Student: What surface does this minibinder cover on its target, the peptide methionine sulfoxide reductase MsrB from Yersinia pestis?

Target sequence: MAKELNPTENIEKLSDIQRYVTQERGTEAPFTGKLLHNKRDGVYQCLCCHQPLFISESKFDSGCGWPSFYQPIDADSIRYIDDYSHNMHRIEIRCGNCDAHLGHVFPDGPQPTGERYCINSASLNFVDDQNGEQTAG

Starting binder: LRRLSKSNLAEIRELIRIAMNSDIGFTKKQFERFVKLLRKSEDKKQVVEFFMDLGLVEYAFWYLQNFQ

The predicted pose of the binder on its target:
């Protein structure tokens, strides 16, 4: 059975901030994300298509006010785009399946990767490993 | 151009510190105050430099994207 996630239903249910982030490349305000302080073991999926993107093991407290991960589940699940806005070079990341905006990656992260994926909570859906409970960001 | 006072900047810094030490980040009231203070500045460069001096690069980008 092929992976068949149709983002249309999820996109119709997006809150204003979730739409701004995922569909309009917006950035949520720092310290406002529902998943920022989530410590449960589980999988962080794309909010729009539910593709797995990050696991709780790679999540760390960066202190910056957005969910931070040091690596994705699979580099192929992420699309990397050069972003030259505001006369600075950043690397935008999007969901590799549905192209929803997620955030940016920086080279200032912890071991083992040295990378910090700075991700909008409003781009994620968390699935709890213990009970399958879902929390949209 | 209207600029933020030293006391405005100190209050913004304190709100960020409180959020960093909170299990819930900003309360609704704290977030509203944070945004209100940032909106007082007509000098975007002042606010960007403030965030950059604190090492808060993502805040500077968020600010530029969301404030006019």
């Amino acid at each position: 059975m092929a992976k068949e996630l149709n983002p249309t239903e999820n996109i119709e249910k997006l809150s204003d901030i979730q739409r701004y982030v995922t569909q309009e490349r917006g950035t949520e305000a720092p310290f406002t994300g529902k998943l920022l302080h989530n410590k449960r073991d589980g999988v962080y999926q794309c909010l729009c298509c539910h593709q797995p993107l990050f696991i709780s093991e790679s999540k760390f407290d960066s202190g910056c006010g957005w969910p931070s991960f040091y690596q994705p589940i699979d580099a192929d699940s992420i699309r990397y785009i050069d972003d030259y806005s505001h006369n600075m070079h950043r690397i935008e990341i999007r969901c590799g399946n549905c192209d929803a905006h997620l955030g940016h990656v920086f080279p200032d992260g912890p071991q083992p990767t040295g990378e910090r994926y700075c991700i909008n909570s409003a781009s994620l859906n968390f699935v709890d490993d213990q009970n399958g409970e879902q929390t949209a960001g | 151009l209207r600029r933020l006072s030293k006391s405005n900047l100190a209050e913004i810094r304190e709100l960020i510190r409180i959020a960093m030490n909170s299990d819930i980040g900003f309360t609704k009231k704290q977030f509203e105050r944070f945004v209100k203070l940032l909106r007082k500045s007509e000098d975007k460069k002042q606010v960007v430099e403030f965030f950059m001096d604190l090492g808060l690069v993502e805040y500077a980008f968020w600010y530029l994207q969301n404030f006019q």

Tutor: Mostly loops, including the target's stretch from Arg25 to Thr32 and the regions around Trp66 and His86, with neighbouring strands supplying Arg90, Phe106 and Arg116. Every structure and effect here is computed, not measured.

Student: What happens with lysine in place of the binder's Ile18 and phenylalanine in place of Tyr59?

Tutor: This mutant outperforms the start in silico, and both replacements are kept. Position 18 has no stable target contact either way. Residue 59 still lies against the target's Pro30 and Trp66, but trades Cys64, including a backbone hydrogen bond, for Phe31. A nonpolar ring may suit that patch, though neither replacement can be credited alone.

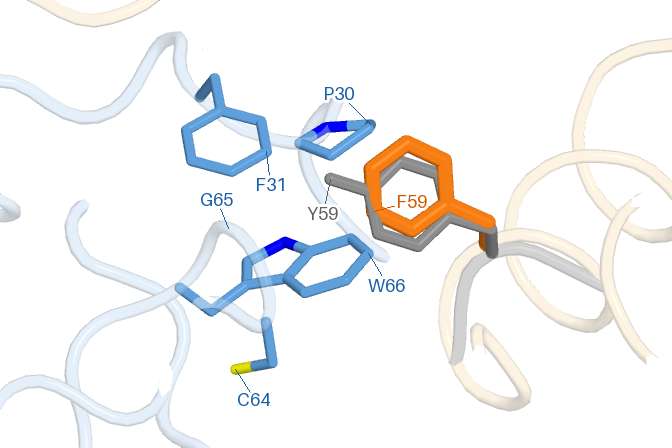
Phenylalanine (orange) in place of Tyr59 (gray), with target residues including Pro30, Phe31, Cys64 and Trp66 in blue. In every panel, a dashed line is a polar contact in that particular model; some don't hold up in repeat predictions, and the text doesn't count them.

Student: And asparagine in place of Gln68?

Tutor: That is predicted to be neutral, so Gln68 stays. Neither amide holds a contact with the target from this end of the chain.

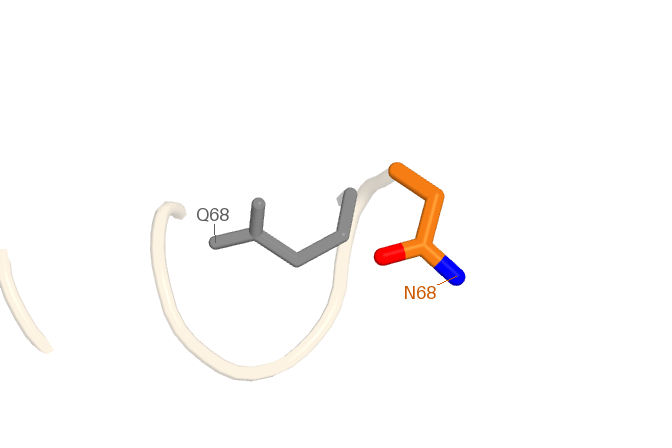
Asparagine in place of Gln68, with no target residue near enough to show.

Student: What about arginine in place of Met20?

Tutor: It is predicted to be beneficial and joins the best design so far. Arginine preserves methionine's contact with the target's Phe31 and adds a hydrogen bond to the backbone of Gly63. Its long stem probably stands in for methionine while its polar tip supplies the gain.

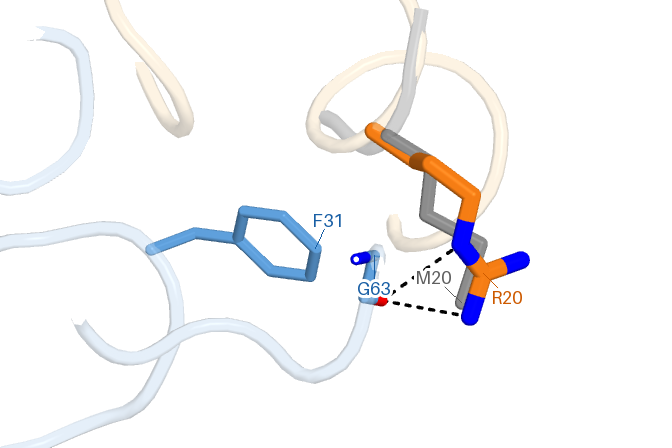
Arginine in place of Met20, beside the target's Phe31 and Gly63.

Student: How does leucine in place of Gln65 fare?

Tutor: The prediction is neutral, and glutamine remains. Gln65 hydrogen-bonds to the target's Thr27 and the backbone of Arg25, and rests against Gly26. Leucine gives up those bonds but fits against Gly26 and Thr27, which may compensate.

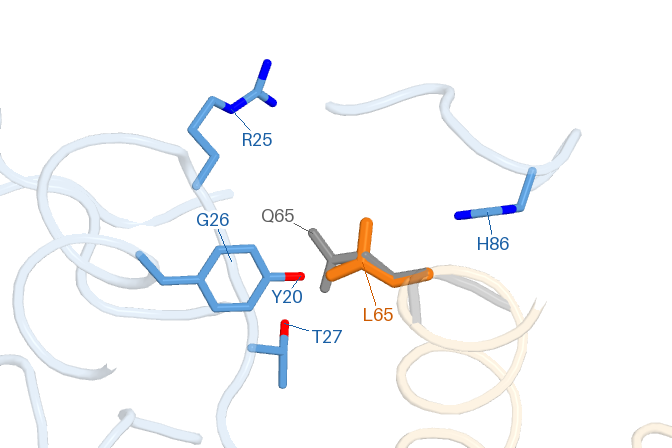
Leucine in place of Gln65, near the target's Arg25, Gly26 and Thr27.

Student: And valine in place of Phe26?

Tutor: In silico it underperforms by a wide margin and is dropped. Phe26, in a binder loop, lies against the target's Pro30 and Phe31 and shares a backbone hydrogen bond with the latter. Valine retains only the packing with Phe31, suggesting that the large ring both covers this patch and positions the loop.

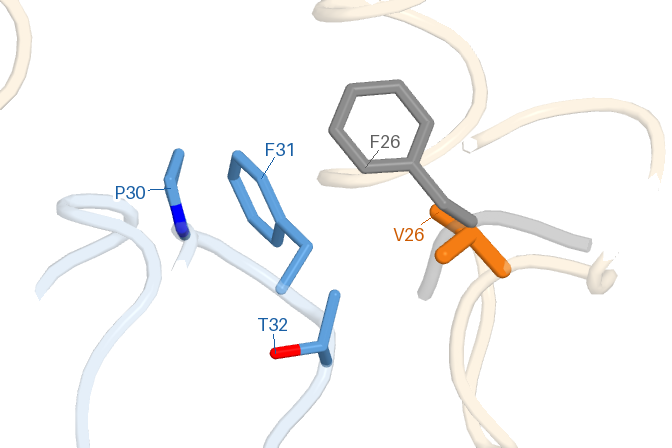
Valine in place of Phe26, with the target's Pro30, Phe31 and Thr32.

Student: What does methionine in place of Asn66 do?

Tutor: It is predicted to be deleterious, so Asn66 stays. Asparagine hydrogen-bonds to the target's Tyr20, whereas methionine finds no lasting partner. The binder's Gln65 picks up Tyr20 but lets go of Arg25 and Gly26, so the short amide may help organize this polar edge.

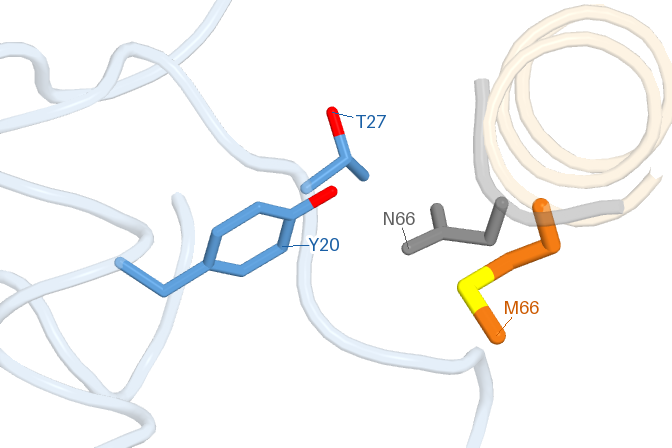
Methionine in place of Asn66, near the target's Tyr20 and Thr27.

Student: What of phenylalanine in place of Glu58, together with tyrosine in place of Gln65?

Tutor: The pair greatly underperforms in silico and is discarded. Glu58 ordinarily meets the target's Trp66 and Phe106 and forms a salt bridge with Arg116, while Gln65 bonds to the loop around Thr27. The mutant cannot be placed reliably on the target. Lost polar interactions or added bulk could be responsible, at either position.

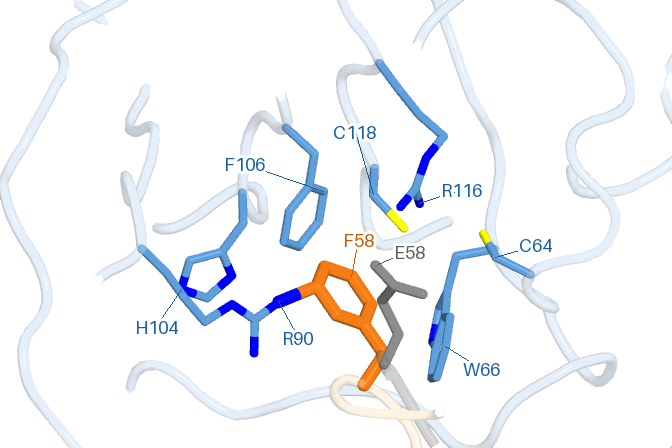
Phenylalanine in place of Glu58, among target residues including Trp66, Arg90, Phe106 and Arg116.

Student: And isoleucine in place of Phe59?

Tutor: This one comes out neutral in silico, leaving Phe59 in place. Isoleucine keeps the target's Pro30 and Trp66 but loses Phe31, against which the binder's Ile16 now settles. An aromatic ring appears dispensable here.

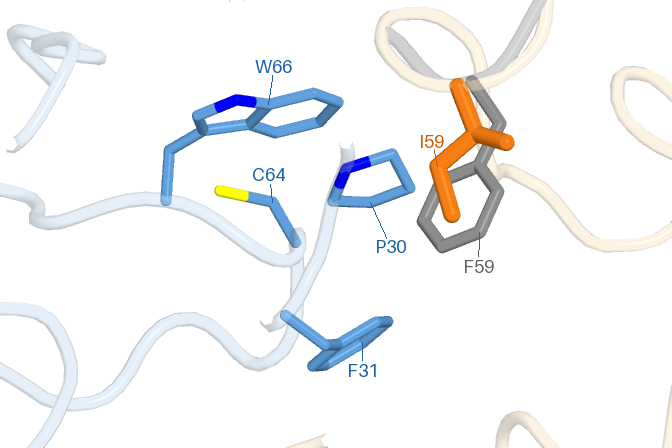
Isoleucine in place of Phe59, with the target's Pro30, Phe31, Cys64 and Trp66.

Student: How about glutamate in place of Ile16?

Tutor: A deleterious effect is predicted, and isoleucine is retained. Ile16 only grazes the target's Phe31, and glutamate brushes Phe31 and Gly63. Meanwhile the binder's Arg20 loses its hydrogen bond to Gly63, perhaps because the nearby negative charge draws it away.

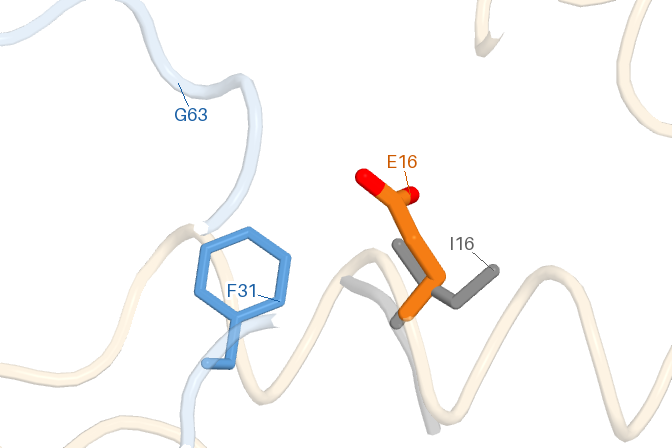
Glutamate in place of Ile16, near the target's Phe31 and Gly63.

Student: What follows from leucine in place of the binder's own Phe31?

Tutor: The mutant slightly outperforms the best design so far in silico and is carried forward. Phenylalanine touches the target's Ala29 and Thr32, and leucine only Thr32. The contacts do not explain the small gain.

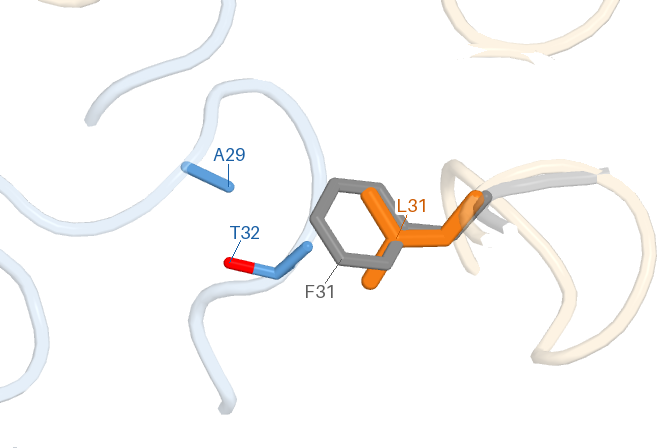
Leucine in place of the binder's Phe31, beside the target's Ala29 and Thr32.

Student: And arginine in place of Phe61?

Tutor: That is predicted to be strongly deleterious, so Phe61 stays. The ring sits against the target's His86, Met88 and Arg90. Arginine loses His86 and brings its positive charge close to Arg90, making repulsion a likely cause. The binder's Leu64 also parts from His86, and Glu58 switches its salt bridge from Arg116 to Arg90.

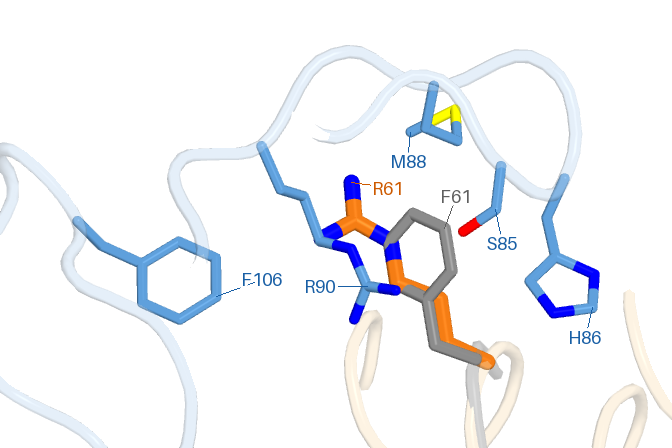
Arginine in place of Phe61, with target residues including His86, Met88 and Arg90.

Student: What about phenylalanine in place of Ile16, combined with leucine in place of Gln65?

Tutor: Together they underperform severely in silico, and neither is kept. The modelled placement is too uncertain to say what succeeds Ile16's glancing contact or Gln65's hydrogen bonds. Since Leu65 alone is neutral in an earlier design, suspicion falls on the bulkier Phe16 or on the combination.

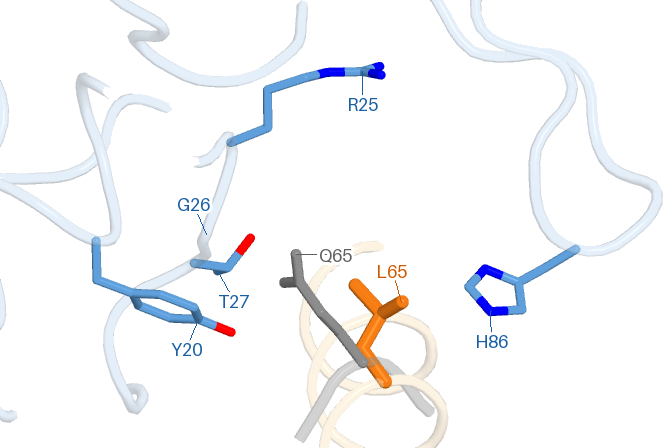
Leucine in place of Gln65, with target residues including Tyr20, Arg25, Gly26 and Thr27.

Student: And asparagine in place of Leu64?

Tutor: The predicted effect is neutral, and leucine remains. Both side chains lean on the target's His86, so this contact seems not to require a hydrophobic residue.

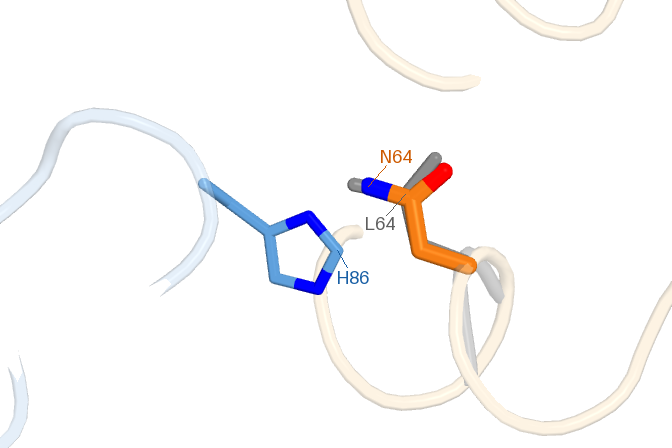
Asparagine in place of Leu64, beside the target's His86.

Student: How does valine in place of Gly25 turn out?

Tutor: It underperforms in silico and is set aside. Glycine skims the target's Phe31 and His37, while valine makes fuller contact with Phe31, Thr32 and Leu36. However, the backbone hydrogen bond to His37 shifts from the binder's Ser22 to Ile24. A branched side chain may distort a loop that relies on glycine's flexibility.

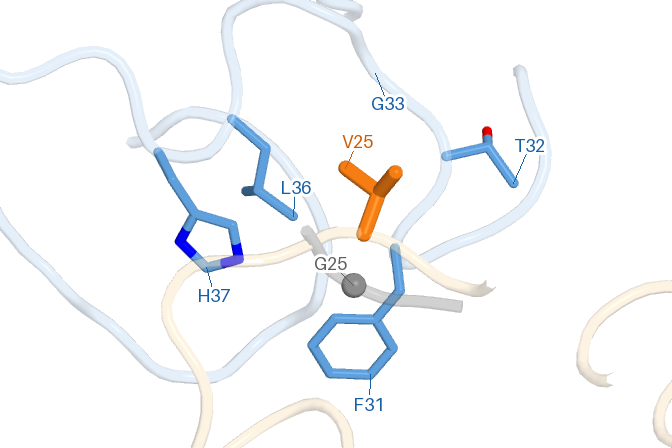
Valine in place of Gly25, near target residues including Phe31, Thr32, Leu36 and His37.

Student: Which design is best overall?

Tutor: The one carrying Lys18, Arg20, Leu31 and Phe59. It far outperforms the start in silico, and its interface is predicted with confidence.

Final sequence: LRRLSKSNLAEIRELIRKARNSDIGFTKKQLERFVKLLRKSEDKKQVVEFFMDLGLVEFAFWYLQNFQ

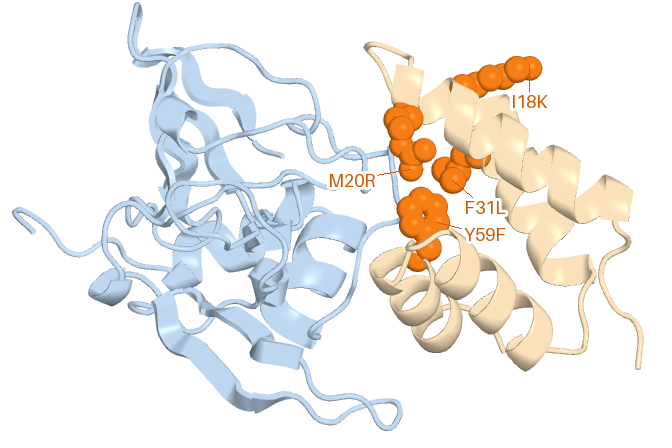
The final complex, with the target pale blue, the binder pale orange and the side chains that differ from the start as orange spheres.

Student: So what does this target want from a binder?

Tutor: The predictions favor nonpolar cover over the target's Pro30, Phe31 and Trp66. The binder supplies it with a large ring at 26, phenylalanine or isoleucine at 59, and Trp62, which no mutant tests. They also favor phenylalanine at 61, against the target's His86, Met88 and Arg90, and slightly prefer leucine at 31.

Around that core, the favored design reaches the target's Gly63 with Arg20, Tyr20 with Asn66, and Arg116 with Glu58, although Glu58 is never changed alone. Binder positions 64 and 68 tolerate asparagine, and 65 tolerates leucine as a single replacement.

The predictions argue against positive charge at 61, negative charge at 16, valine at 25 or 26, methionine at 66, aromatics at 58 and 65 together, and Phe16 paired with Leu65.